Substitutions in an antibody Fv against a Klebsiella recombinase domain-containing protein

The target was a recombinase domain-containing protein from Klebsiella, possibly one domain of it: MTFTYTRPTSEHLTKSRQASAEKYQQTVRPIVEELLTFGYGYQALSNVLNARGVFTPQGKPFNKQSVRYLLSILELTTGNQ

The starting Fv had these heavy and light chains, each numbered sequentially: VH: QVQLQESGPGLVKPSETLSLTCTVSGFSISRDYFHWVRQAPGKGLEWLGVIINGRDTRYNTPFTSRLTISVDTSKNQFSLKLSSVTAADTAVYYCARSEDGAFDHWGQGTLVTVSS VL: EIVLTQSPDFQSVTPKEKVTITCRASQSVYDALHWYQQKPDQSPKLLIKHASELVSGIPSRFSGSGSGTDFTLTINSLEAEDAATYYCQQSDKLPITFGQGTKLEIK

All structures and binding changes described here were computed, and none was measured in the lab.

The first mutant, heavy p.Gly101Trp/light p.Ser91Phe, was predicted to reduce affinity sharply compared with the starting design. Heavy Gly101 had made a backbone-to-backbone hydrogen bond with target Phe38, while light Ser91 had rested against that residue and hydrogen-bonded to target Tyr40. The mutant could not be placed reliably, perhaps because of the added bulk, and the start remained the working design.

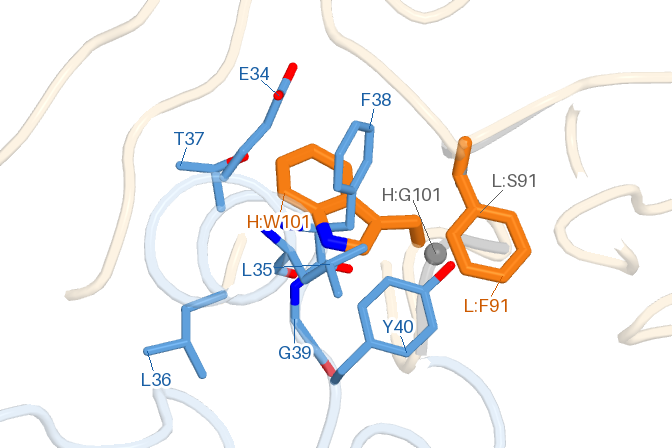
Heavy p.Gly101Trp/light p.Ser91Phe overlaid on the earlier pose near target Phe38 and Tyr40, with old side chains gray, new ones orange and target residues blue. Here and below, any dashes link polar atoms that lie close in one sampled model; the text counts only contacts that most of the models share.

Heavy p.Gly101Phe performed far worse than the working design in the prediction and was dropped. The backbone bond to target Phe38 gave way to an uncertain binding arrangement. This part of CDR-H3 probably approached the target too closely to accommodate a ring.

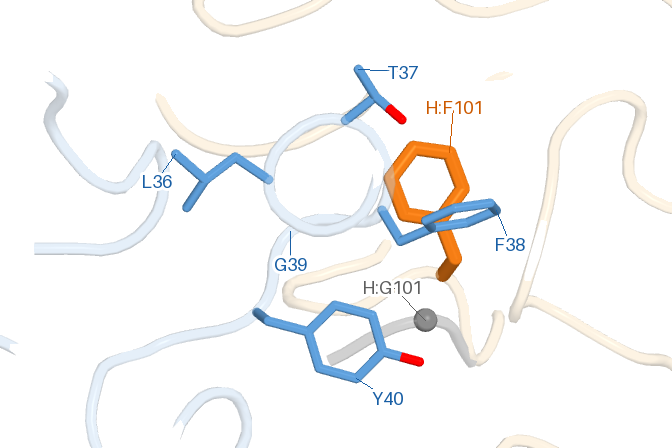
Heavy p.Gly101Phe overlaid on the earlier pose beside target Leu36 through Tyr40.

After heavy p.Ser98Gly, modelled binding moved upward, and this mutant became the working design. The CDR-H3 serine had only grazed target Phe38 and Asn80, and glycine grazed Asn80 alone. These faint contacts did not explain the gain.

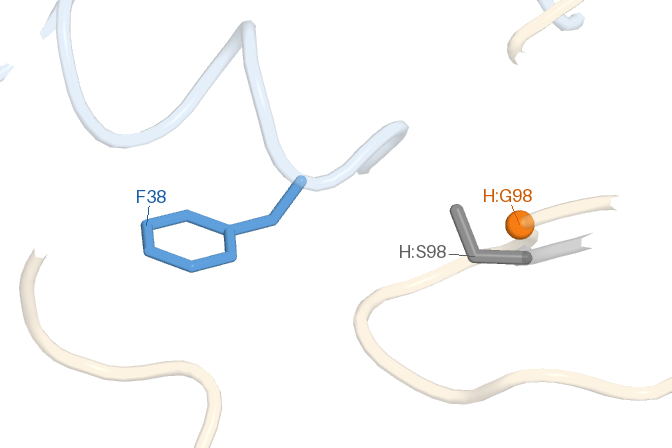
Heavy p.Ser98Gly with target Phe38.

For light p.Asp92Phe, the predicted direction of binding was upward, and the substitution was kept. This CDR-L3 position lost its salt bridge to target Arg52 but retained its backbone hydrogen bond there, and the ring settled against target Val48, Ala51 and Arg52. Covering this largely nonpolar helical patch was plausibly worth more than the charge pair. Elsewhere, heavy Arg58 gained a salt bridge to target Glu33, light Tyr30 exchanged target Arg52 for Asn47, and heavy Asp100 left target Ala44.

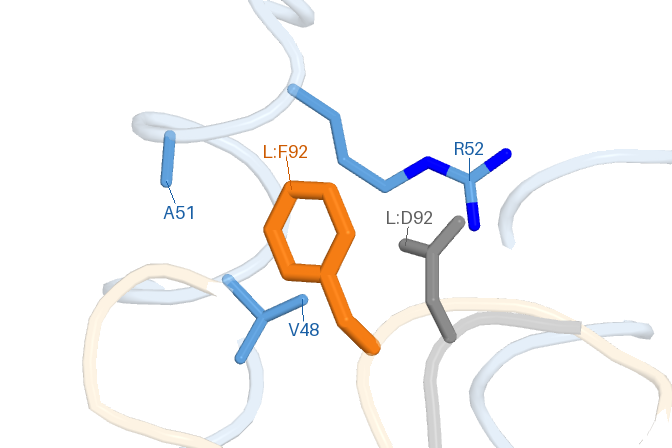
Light p.Asp92Phe with target Val48, Ala51 and Arg52.

Light p.Tyr30Gln was predicted to reduce affinity greatly, so tyrosine stayed. From CDR-L1 it had lain across target Asn47 and Ala51, whereas glutamine reached only Ala51. A flexible amide was probably a poor replacement for a broad ring on this helix.

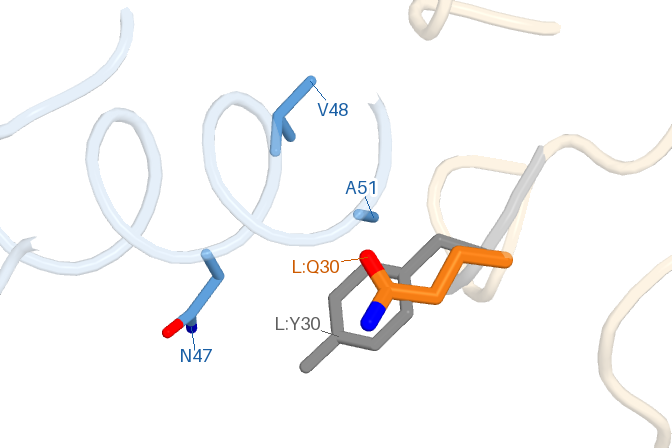
Light p.Tyr30Gln with target Asn47, Val48 and Ala51.

The heavy p.Ser30Ile mutant was computed to perform on par with the working design and was not adopted. Neither residue at this CDR-H1 position made lasting contact with the target, so the extra hydrocarbon apparently had nothing to cover.

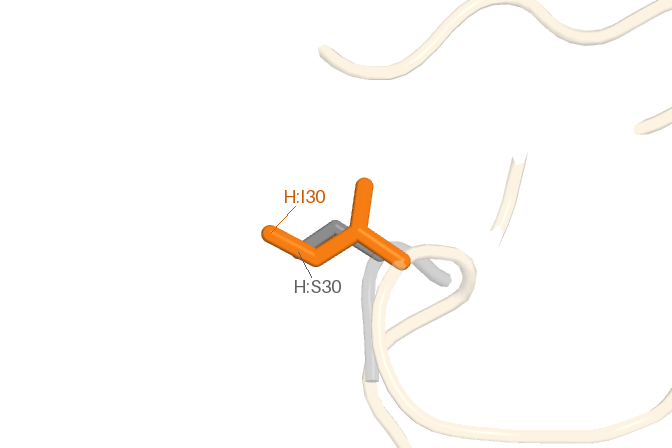
Heavy p.Ser30Ile, with no target residue near enough to draw.

With light p.Ile96Leu, modelled binding fell steeply, and isoleucine was retained. Both side chains touched target Phe38 from CDR-L3, so the contacts left the loss unexplained. Because these isomers differ only in branching, precise shape may have mattered.

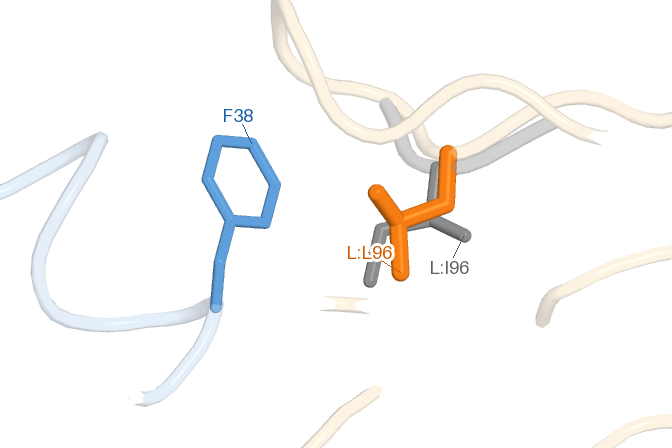
Light p.Ile96Leu with target Phe38.

For light p.Ser91Phe/p.Ile96Thr, the prediction pointed strongly downward, and the pair was discarded. Light Phe91 pressed against target Phe38 and Tyr40 and kept the backbone bond to Tyr40, but the hydrogen bond from the serine hydroxyl was gone. Light Thr96 still met target Phe38, now with a smaller, more polar side chain, and heavy Arg58 lost its salt bridge to target Glu33. This mutant alone could not apportion the loss.

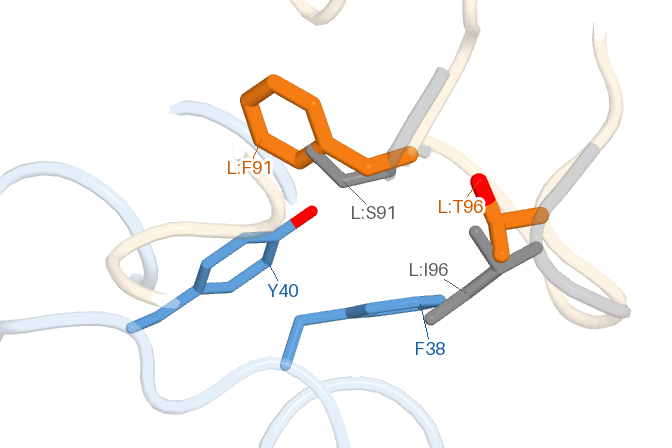
Light p.Ser91Phe/p.Ile96Thr with target Phe38 and Tyr40.

Light p.Ser91Phe by itself was predicted to weaken affinity severely and was also discarded. Where serine had engaged target Phe38 and Tyr40, no dependable complex emerged. This substitution was therefore enough for a large loss, and the effect of light Thr96 remained unknown.

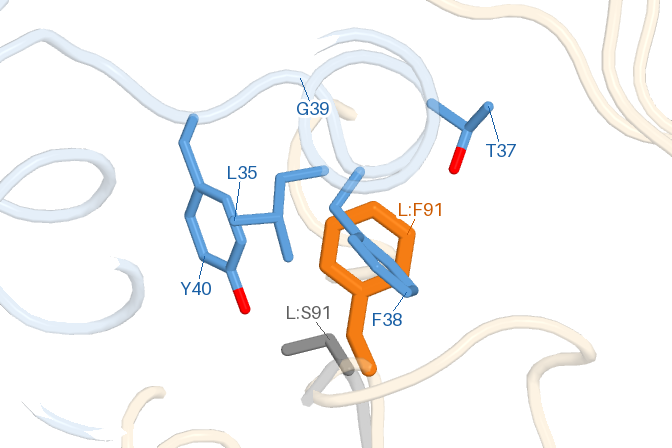
Light p.Ser91Phe overlaid on the earlier pose near target Phe38 and Tyr40.

Light p.Ser91Tyr fared far worse than the working design in the model, and serine stayed. The mutant's position on the target was uncertain, so no new contacts could be read. Tyrosine has a hydroxyl, but at the end of a ring it presumably could not reproduce serine's short reach to target Tyr40.

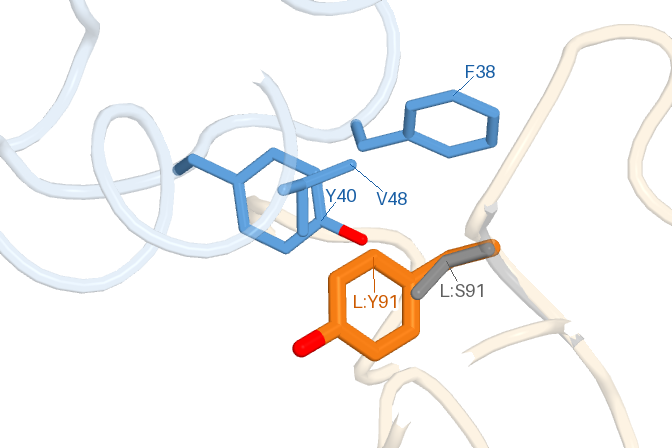
Light p.Ser91Tyr overlaid on the earlier pose near target Phe38, Tyr40 and Val48.

After heavy p.Asp100Asn/light p.Lys93Arg, computed binding rose, and both were carried forward. Heavy Asn100 kept the aspartate's hydrogen bonds to the backbone of target Gly39 and Gly41. It added a backbone bond with target Phe38, packing against Tyr40 and a hydrogen bond to Asn80. Light Arg93, like the lysine, sat near the positive charge of target Arg52, but it also packed against that residue, as flat guanidinium groups can despite their repulsion. Either substitution could have supplied the gain.

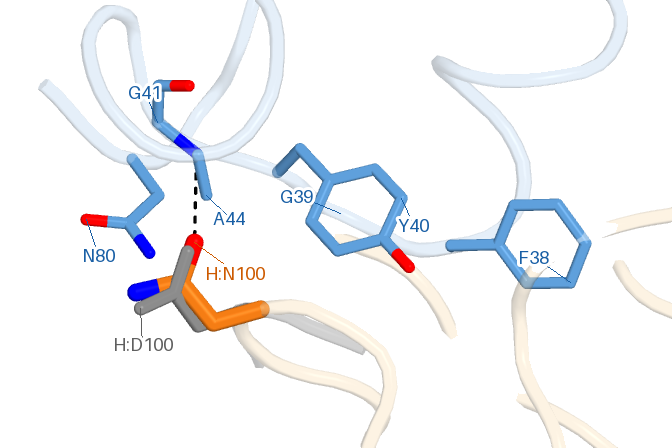
Heavy p.Asp100Asn with target Phe38 through Gly41, Ala44 and Asn80.

For heavy p.Gly98Ile, the expected direction of binding was upward, giving a new working design. Glycine had by now only brushed target Phe38, whereas isoleucine packed against it, probably burying the ring more fully. Heavy His35 also gained a hydrogen bond to the backbone of target Thr37, while heavy Tyr33 lost contact with that residue.

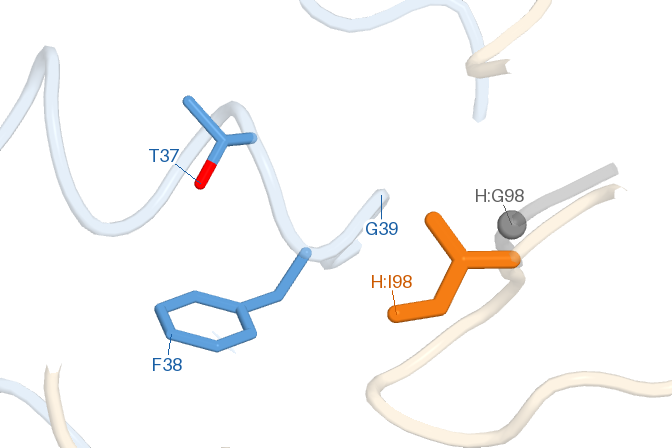
Heavy p.Gly98Ile with target Thr37, Phe38 and Gly39.

Heavy p.Tyr33Phe/light p.Phe92Arg was predicted to lower affinity greatly and was rejected. Lacking a hydroxyl, heavy Phe33 in CDR-H1 lost the bond to the backbone of target Gly79, although it touched target Leu36 and Thr37 as well as Gly39. Light Arg92 kept its backbone bond to target Arg52 but replaced the ring's helix packing with a like charge beside that residue. Among other shifts, heavy Asn100 lost its bonds to target Gly41 and Asn80. Both substitutions looked costly, but their effects were not separated.

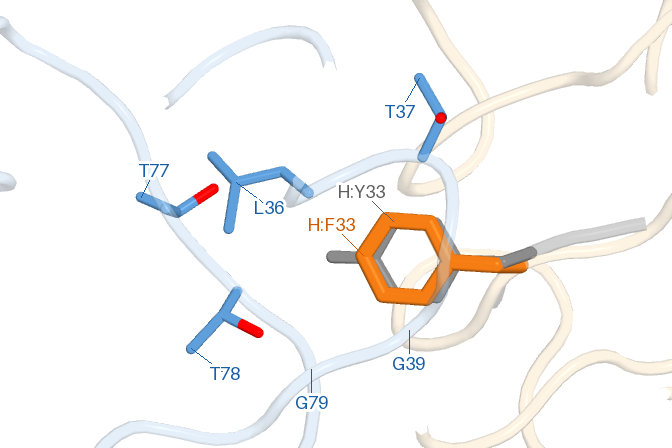
Heavy p.Tyr33Phe near target Leu36, Thr37, Gly39 and Gly79.

The light p.Ser91Trp mutant was modelled as far worse than the working design and was set aside. No trustworthy arrangement replaced serine's contacts with target Phe38 and Tyr40. Together with phenylalanine and tyrosine, this suggested a space too tight for an aromatic side chain.

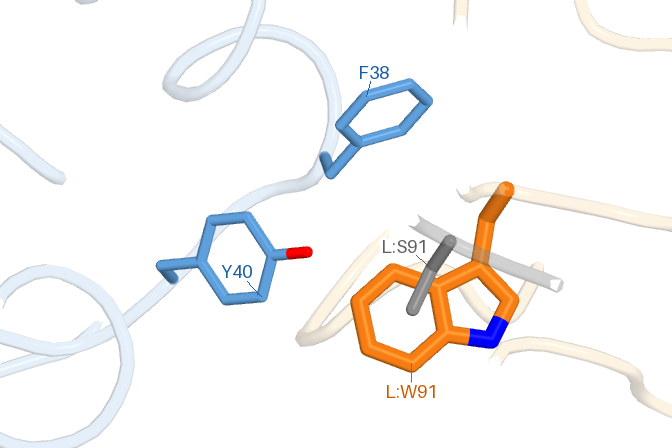
Light p.Ser91Trp overlaid on the earlier pose near target Phe38 and Tyr40.

With light p.Ser91Thr, predicted binding moved neither up nor down appreciably, and serine was retained. Threonine preserved the contact with target Phe38 and the backbone and side-chain bonds to target Tyr40, while heavy Tyr33 regained target Thr37. A small residue with a hydroxyl near the backbone seemed to be what fitted.

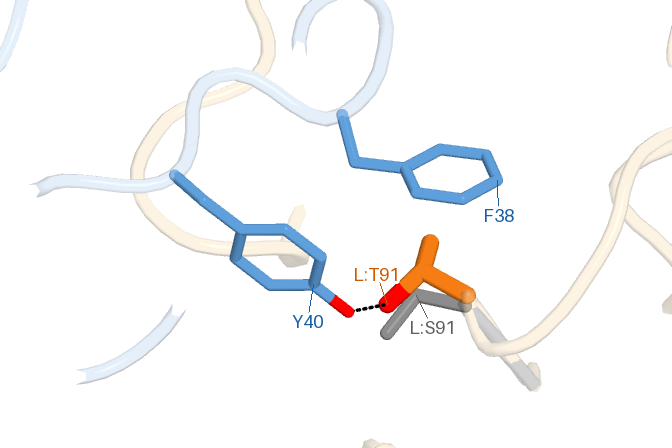
Light p.Ser91Thr with target Phe38 and Tyr40.

For light p.Phe92Asp, computed binding headed sharply downward, so phenylalanine stayed. The salt bridge to target Arg52 returned, but the backbone bond and the packing across target Val48, Ala51 and Arg52 disappeared. Nearby, light Tyr30 shifted from target Asn47 to Arg52, and light Arg93 stopped packing against target Arg52. The reversal supported the inference that covering this helix mattered more than pairing its charge.

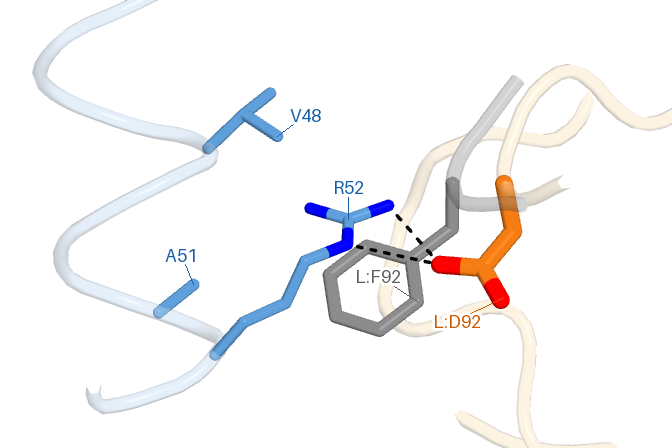
Light p.Phe92Asp with target Val48, Ala51 and Arg52.

Heavy p.Arg58Lys was predicted to preserve affinity and was not taken up. This CDR-H2 position traded its salt bridge to target Glu33 for contact with target Thr37, which heavy Tyr33 also regained. Either the bridge contributed little or the new packing offset its loss.

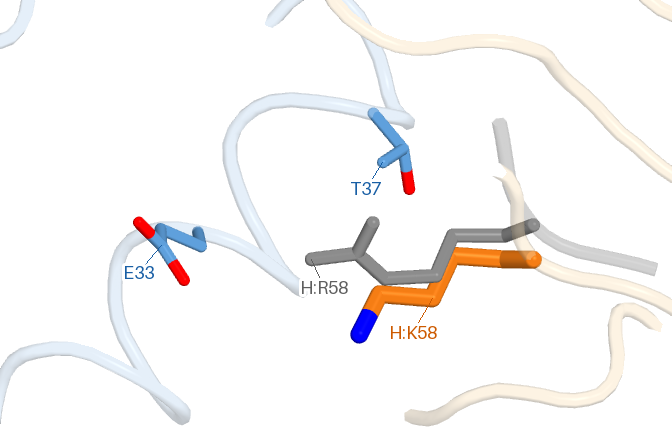
Heavy p.Arg58Lys with target Glu33 and Thr37.

Heavy p.Asn100Asp performed about as well as the working design in the prediction, and asparagine remained. Aspartate kept the hydrogen bonds to target Gly39, Gly41 and Asn80, losing only the packing against target Tyr40. This hinted that light Arg93 had driven the earlier paired gain, although heavy position 98 had changed in between.

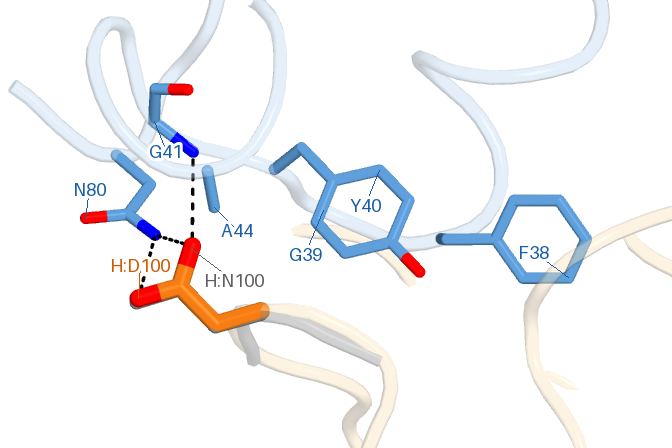
Heavy p.Asn100Asp with target Phe38 through Gly41, Ala44 and Asn80.

The best design overall carried heavy p.Ser98Ile/p.Asp100Asn and light p.Asp92Phe/p.Lys93Arg. It had a confidently modelled interface and was predicted to bind far better than the start. Its sequence was: VH: QVQLQESGPGLVKPSETLSLTCTVSGFSISRDYFHWVRQAPGKGLEWLGVIINGRDTRYNTPFTSRLTISVDTSKNQFSLKLSSVTAADTAVYYCARIENGAFDHWGQGTLVTVSS VL: EIVLTQSPDFQSVTPKEKVTITCRASQSVYDALHWYQQKPDQSPKLLIKHASELVSGIPSRFSGSGSGTDFTLTINSLEAEDAATYYCQQSFRLPITFGQGTKLEIK

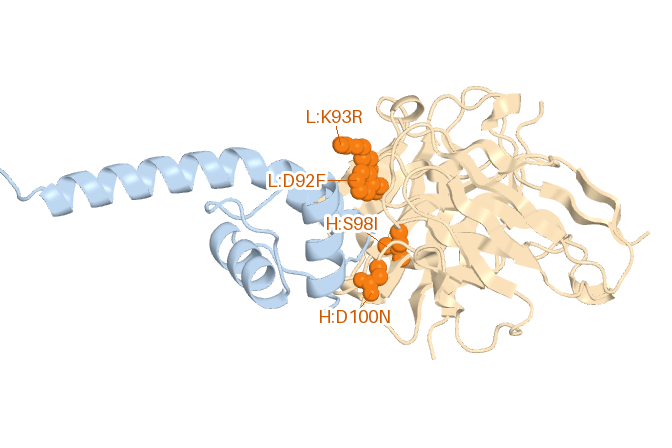
The whole final complex, with the target pale blue, the binder pale orange and side chains that differ from the start as orange spheres.

The predictions favored a close, nonpolar fit around target Phe38, supplied by heavy Ile98, light Leu94 and light Ile96. Beside these they favored small residues: glycine at heavy 101, and serine or threonine at light 91 to bond with target Tyr40. The target helix spanning Asn47 to Arg52 was best covered by aromatic rings at light 30 and 92, possibly helped by arginine at light 93. Heavy 100 accepted asparagine or aspartate for bonding to the target's Gly39 to Gly41 loop, and heavy 58 accepted arginine or lysine. Heavy Tyr33 seemed prudent to keep, though it was never changed alone. The predictions disfavored rings at heavy 101 or light 91, leucine at light 96, glutamine at light 30, and trading the ring at light 92 for a charge, even a complementary one.